Scientist: Which surface does the binder cover on this target, a Metanogen output domain-containing protein from a Chloroflexota bacterium? The binder is a 65-residue minibinder, and the target sequence may be just one domain.

Target: MSQPERSGRGRPALLFALTERADSVFPKRYGQLATMVLQEVQEMGGPEALDEVFARVAARHASAIERDFAGLGFDEKLNRVVSWIGRAGTLVEQSESPEGVKVTIHNCPFRNTALKFPQVCTITPQLISRLTGAPVSQSDSIHRHDPYCSFVVQRPTDP

Starting binder: SSPEEKEVEEIIAFAEKLIKEGLTLAEIVRKVQKEFGLEDFSPKETLILVNFISAVMQEYNFFNQ

Colleague: It covers a helical face bearing target L14, L15, L18 and A22, flanked by the charged R11 and R21. It also reaches target V25 and F26, and the stretch from G86 to L91, where a helix runs into a loop. All structures and binding effects here are computed estimates that still need experimental testing.

Scientist: The first candidate has L25F and F52W. Binder L25 forms a backbone hydrogen bond with target G86 and rests against G89, T90 and L91, while binder F52 covers target L18, R21 and A22. What do larger side chains do?

Colleague: Predicted binding is much weaker. The complex cannot be modelled with confidence, so there are no new contacts to interpret. Crowding is plausible, but either mutation could be responsible. The starting design remains the current lead.

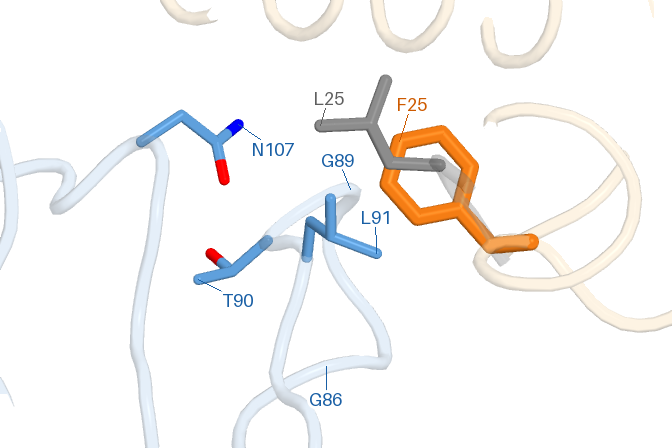
Binder L25F beside target G86, G89, T90 and L91, with the old side chain gray, the new one orange and target residues blue. Here and below, any dashes link polar atoms that lie close in one sampled model; the discussion ignores those that don't recur across predictions.

Scientist: What about N61F? Binder N61, in the third helix, hydrogen-bonds to the backbone of target R87.

Colleague: This candidate is predicted to bind more tightly and becomes the current lead. F61 gives up the hydrogen bond and settles against target W84 and A88. Burying a ring against those nonpolar groups probably gains more than a polar bond that has to compete with water.

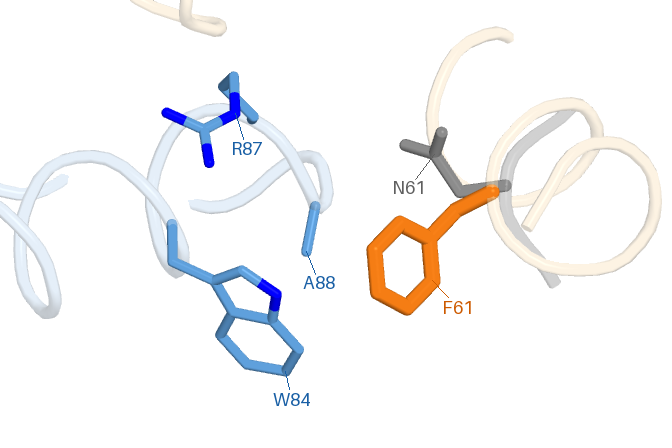
Binder N61F with target W84, R87 and A88.

Scientist: Next are E4V and M57E. Binder E4 lies against target A13 and L14, and binder M57 against target R87 and G89.

Colleague: The pair is predicted to impair binding severely, and no reliable arrangement of the chains emerges. Valine shortens one side chain, and glutamate puts a charge where methionine offered a nonpolar surface. Either could be costly, and neither is kept.

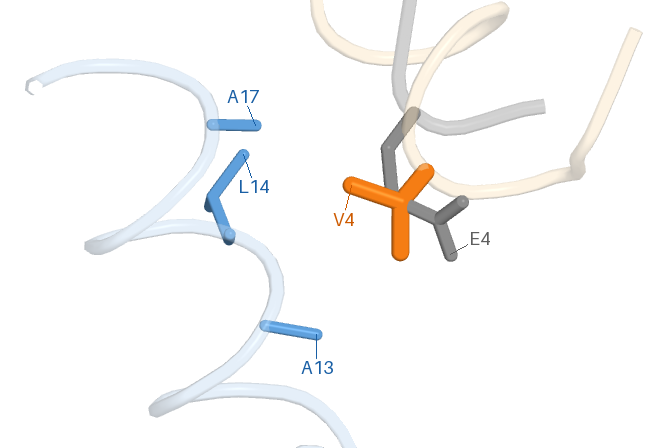
Binder E4V with target A13, L14 and A17.

Scientist: How do A26D and V56A fare? Binder A26 only grazes target L91, and binder V56 only grazes target V25.

Colleague: Expect a much weaker binder, so both are dropped. D26 still grazes target L91, A56 has no consistent contact, and binder E59 now meets target V25. Such small shifts do not explain the loss. Aspartate and a smaller side chain might unsettle the binder's own helices, but that is conjecture.

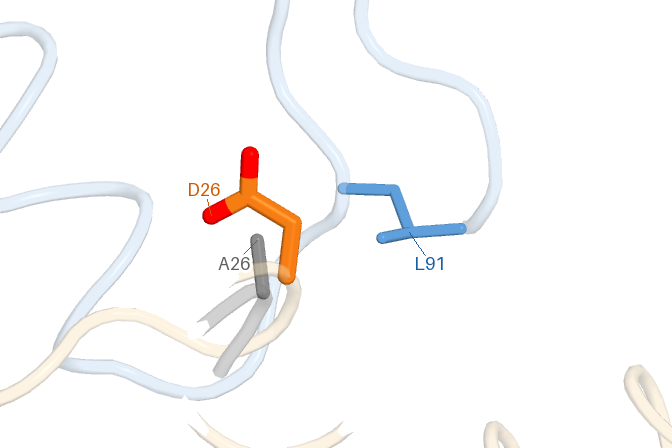
Binder A26D with target L91.

Scientist: E7K reverses a charge in the first helix. Binder E7 has a salt bridge with target R11 and also leans on L14.

Colleague: Predicted binding is about the same, and the current lead stays. K7 loses the salt bridge but keeps touching target L14, while binder E45 picks up contact with target R11. The long carbon stretch shared by glutamate and lysine may matter more here than the charge.

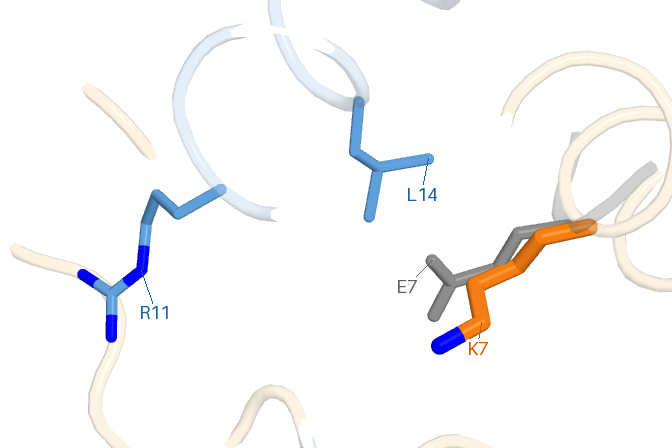
Binder E7K with target R11 and L14.

Scientist: What happens with E9S and F52L? Binder E9 forms a salt bridge with target R21, and binder F52 spans target L18, R21 and A22.

Colleague: There is little change in predicted binding, and neither is adopted. S9 hydrogen-bonds to target R21, and L52 keeps R21 and A22 but lets go of L18. Binder I48 covers that leucine instead, which may compensate. Binder V56 also gains target V25, while binder F62 loses target F26.

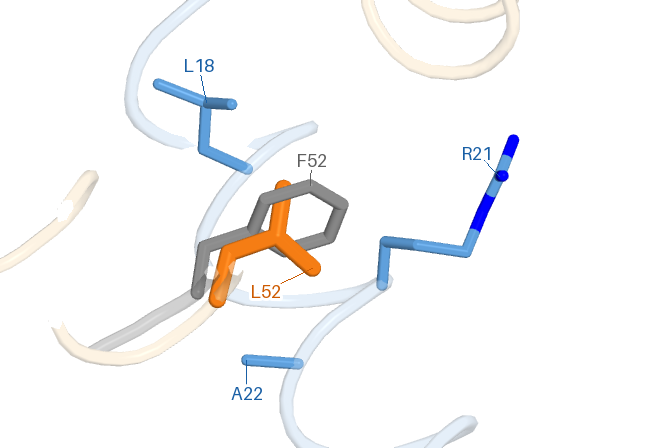
Binder F52L with target L18, R21 and A22.

Scientist: And L47I with F52V? Binder L47 has no lasting contact with the target, and valine is a further step down in size from the F52 ring.

Colleague: This candidate is expected to bind about as well as the current lead, which stays. I47 makes no regular contact either. V52 holds target R21 and A22, and binder I48 again takes over target L18. Binder E59 gains target V25, and binder F62 trades target F26 for H61. Position 52 apparently accepts smaller hydrophobic residues when a neighbour fills in.

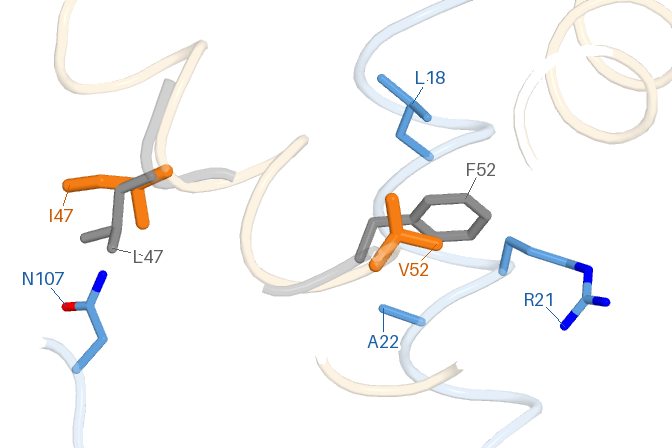
Binder F52V and L47I with target L18, R21, A22 and N107.

Scientist: Now take L49Y and S54L. Binder L49 brushes target L18, and binder S54 hydrogen-bonds to the backbone of target G89.

Colleague: Predicted binding is far weaker, with the binder's placement too uncertain to read. Leucine cannot make serine's side-chain hydrogen bond, and both replacements need more room. Those are possible causes, but the two cannot be separated, and both are left behind.

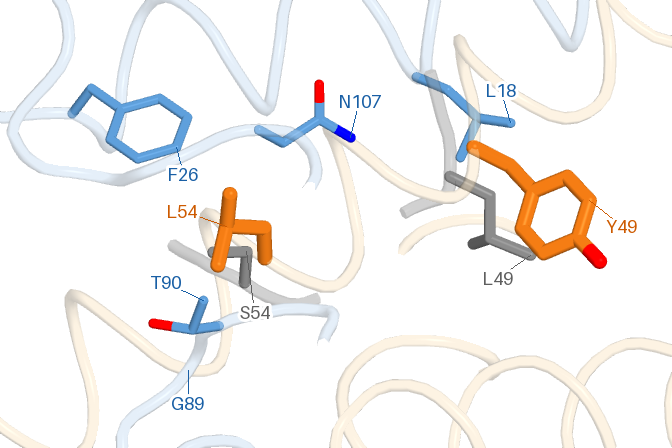
Binder S54L and L49Y with target L18, F26, G89, T90 and N107.

Scientist: What do L25V and E59Q do? Binder L25 sits on the target's G86 to L91 stretch, and binder E59 only skims target V25 and F26.

Colleague: They leave predicted binding essentially unchanged and are not carried forward. V25 in the binder keeps the backbone bond to target G86 and the contacts with G89, T90 and L91. Binder Q59 rests on target V25. A smaller branched hydrophobic residue seems sufficient to cover the loop.

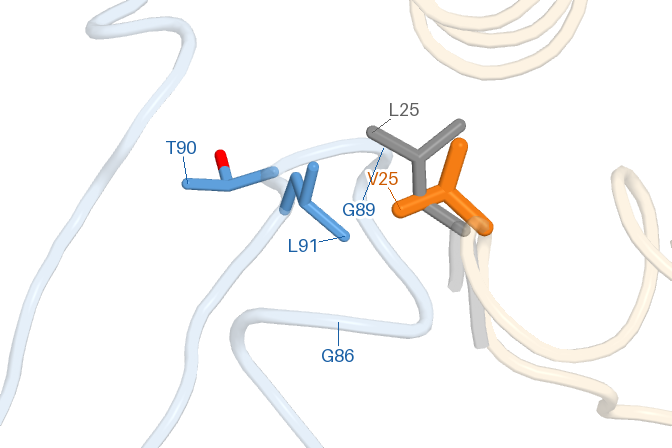
Binder L25V with target G86, G89, T90 and L91.

Scientist: E4M comes on its own, replacing the glutamate that lies against target A13 and L14.

Colleague: It is predicted to weaken binding, so E4 stays. M4 touches the same target residues, and the contacts do not account for the difference. One possibility is that a negative charge suits the start of the binder's helix and this arginine-rich part of the target.

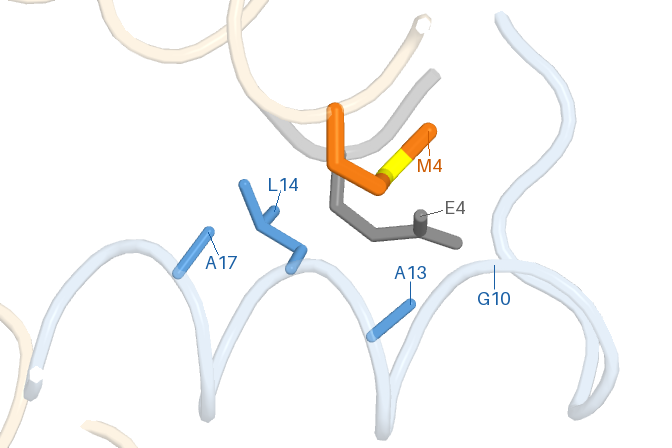
Binder E4M with target G10, A13, L14 and A17.

Scientist: How about L38I? Binder L38 is in a loop and touches target L14.

Colleague: Predicted binding holds roughly level, and the current lead is unchanged. I38 has no persistent target contact, while binder V56 gains target V25. The contact between that loop leucine and target L14 looks dispensable.

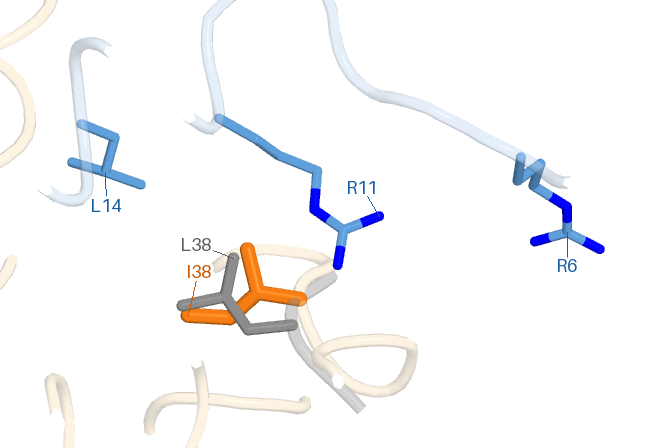
Binder L38I with target R6, R11 and L14.

Scientist: Another candidate combines Q58M and Y60W. Binder Q58 lies against target F26, and binder Y60 makes no regular contact with the target.

Colleague: Predicted binding is stronger, and this becomes the current lead, carrying both mutations along with N61F. M58 stays on target F26, W60 still has no consistent contact, and binder F61 now also reaches target H61. Methionine may suit an aromatic partner better than glutamine does, and tryptophan may help indirectly, but neither can be credited alone.

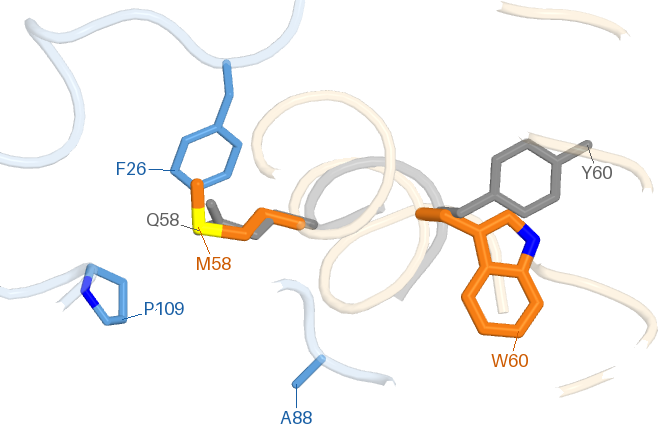
Binder Q58M and Y60W with target F26, A88 and P109.

Scientist: What follows from L38E and A55I? In the current lead, binder L38 touches target R6, and binder A55 sits against target A22.

Colleague: The candidate is predicted to bind far more weakly and is set aside. E38 only skims target R11, and I55 meets target V25 and F26 instead of A22. Binder E39 and E45 gain contacts with target R11, and binder I11 with target L14. But the salt bridge from binder D40 to target R11 goes, as do binder F41's contact with target L15 and binder T24's with target S83. The interface seems to shift, through the new charge, the added bulk or both.

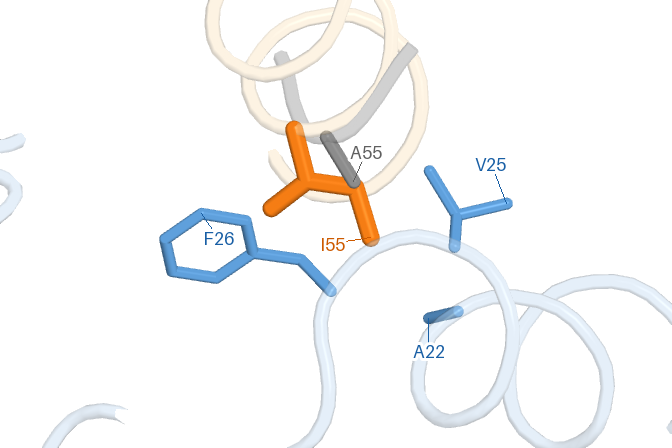
Binder A55I with target A22, V25 and F26.

Scientist: What about E7N? Binder E7 now forms salt bridges with target R6 and R9 and still leans on L14.

Colleague: It is expected to be a weaker binder, so E7 is retained. N7 hydrogen-bonds to target S2 but loses the salt bridges and L14, while binder E45 gains contact with target R11. Since lysine was tolerated earlier, asparagine's shorter reach or poorer fit to a helix is a likelier cause than the lost charge alone.

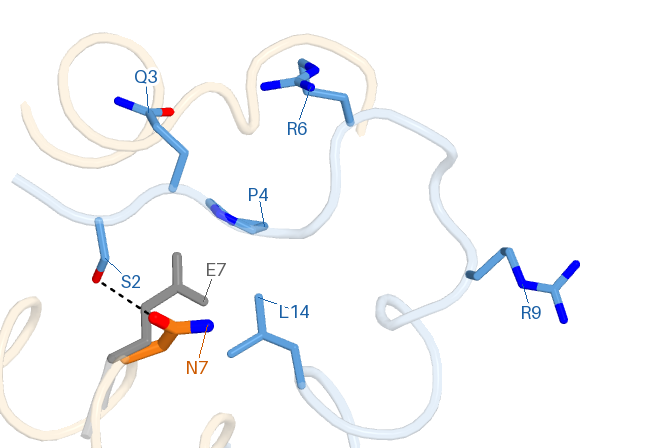
Binder E7N with target S2, R6, R9 and L14.

Scientist: L25Q puts a polar side chain where leucine covers target G89, T90 and L91 and its backbone bonds to G86.

Colleague: That is predicted to impair binding, and leucine stays. Q25 keeps all those contacts, so the likely cost is partly burying an amide where a hydrocarbon was. Elsewhere, binder T24 and A55 lose target S83 and A22, while binder V56, M58 and E59 gain target V25, G89 and Y30, respectively.

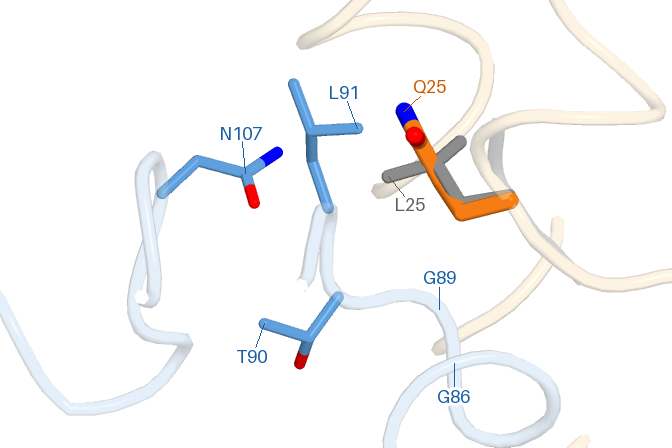
Binder L25Q with target G86, G89, T90 and L91.

Scientist: And L25A with F61N? That shortens the same leucine and restores asparagine in place of the ring touching target H61, W84 and A88.

Colleague: Predicted binding is much weaker, and neither is kept. Binder A25 retains target G86 and G89 but no longer reaches T90 or L91. N61 returns to the backbone bond with target R87. Binder T24, F62 and F63 also lose target S83, F26 and Y30. The earlier gain from N61F suggests that reversing it contributes, though alanine's share is unknown.

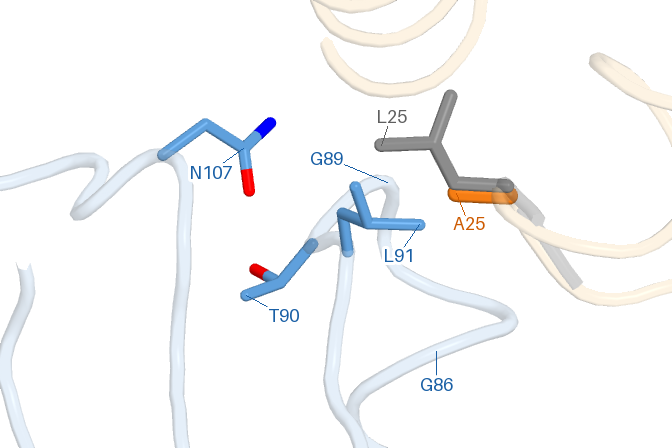
Binder L25A with target G86, G89, T90 and L91.

Scientist: Consider G37P with M57R. Binder G37 is a loop residue just within reach of target R6, and binder M57 lies against target R87 and G89.

Colleague: Together they are predicted to weaken binding greatly, and the modelled complex is too doubtful to interpret. Proline restricts a loop's backbone, and arginine would bring a positive charge next to target R87. Both candidates with a charge at position 57 fare badly, but each has another mutation. The current lead stands.

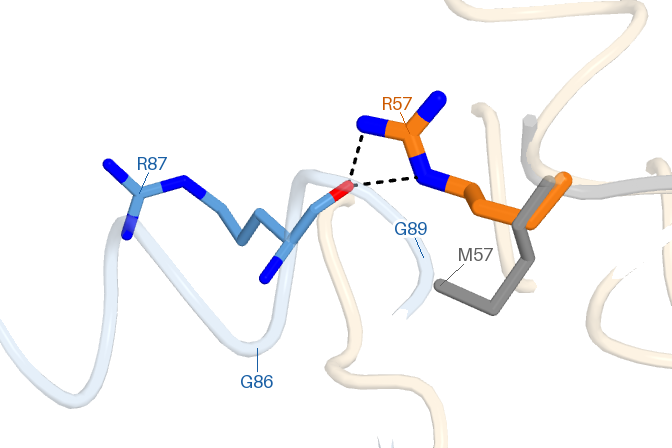
Binder M57R with target G86, R87 and G89.

Scientist: What does E7M do to the glutamate that pairs with target R6 and R9 and touches L14?

Colleague: Predicted binding is much the same, so it is not adopted. M7 has no salt bridges but keeps target L14. That fits the pattern here: glutamate, lysine and methionine all reach the leucine, while asparagine does not.

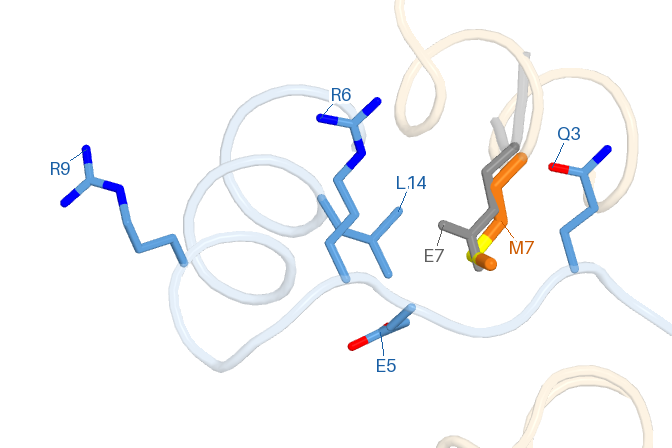
Binder E7M with target E5, R6, R9 and L14.

Scientist: How does L38E fare alongside K44L? Binder L38 touches target R6, and binder K44 has no lasting target contact.

Colleague: This is expected to be a far weaker binder, and both are rejected. E38 again only skims target R11, and L44 makes no consistent contact. The new contacts of binder I11, E39 and E45 recur, as does the loss of binder D40's salt bridge. Binder I12 and T24 lose target R21 and S83. The repeated pattern points to E38 disturbing an already acidic loop, though it never appears alone.

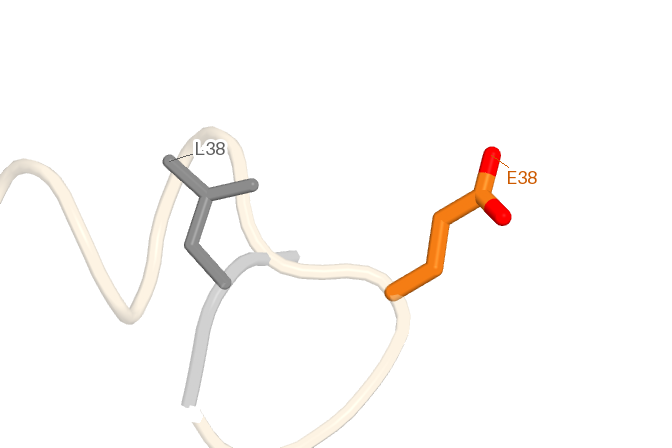
Binder L38E, with the old binder laid onto the new pose and no target residue near enough to be drawn.

Scientist: Which design comes out best overall?

Colleague: The one with Q58M, Y60W and N61F. It is predicted to bind much more tightly than the starting design, and its interface is modelled with confidence.

Final binder: SSPEEKEVEEIIAFAEKLIKEGLTLAEIVRKVQKEFGLEDFSPKETLILVNFISAVMMEWFFFNQ

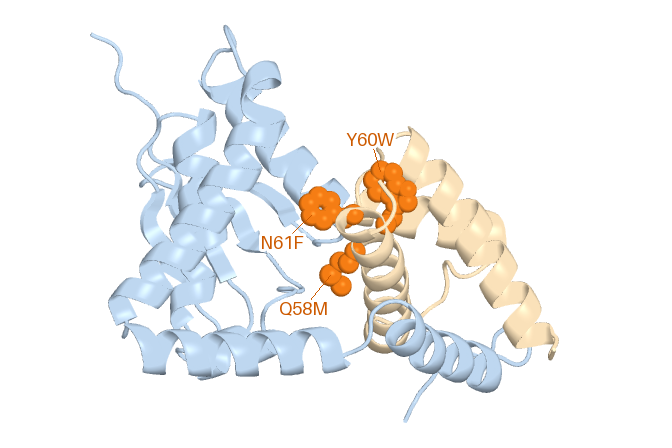
The whole final complex, with the target pale blue, the binder pale orange and side chains that differ from the start as orange spheres.

Scientist: So what does this target want from a binder?

Colleague: The predictions favor hydrophobic coverage with polar anchors at the edges. The clearest preference is phenylalanine over asparagine at binder position 61, against target H61, W84 and A88. Binder M58, on target F26, is favored together with W60. Binder position 25 suits leucine or valine over the target's G89 to L91 loop. Position 52 accepts phenylalanine, leucine or valine against target R21 and A22, with binder I48 able to cover target L18. Position 7 favors a side chain long enough to reach target L14, and position 4 prefers glutamate to methionine.

The predictions also favor keeping binder D40 paired with target R11, and binder S54 and M57 beside target G89. They argue against glutamine at binder position 25 and asparagine at 7. With less certainty, because the mutations come in pairs, they discourage glutamate at 38, charge at 57, the A26D and V56A combination, and extra bulk at 25, 49, 52, 54 or 55.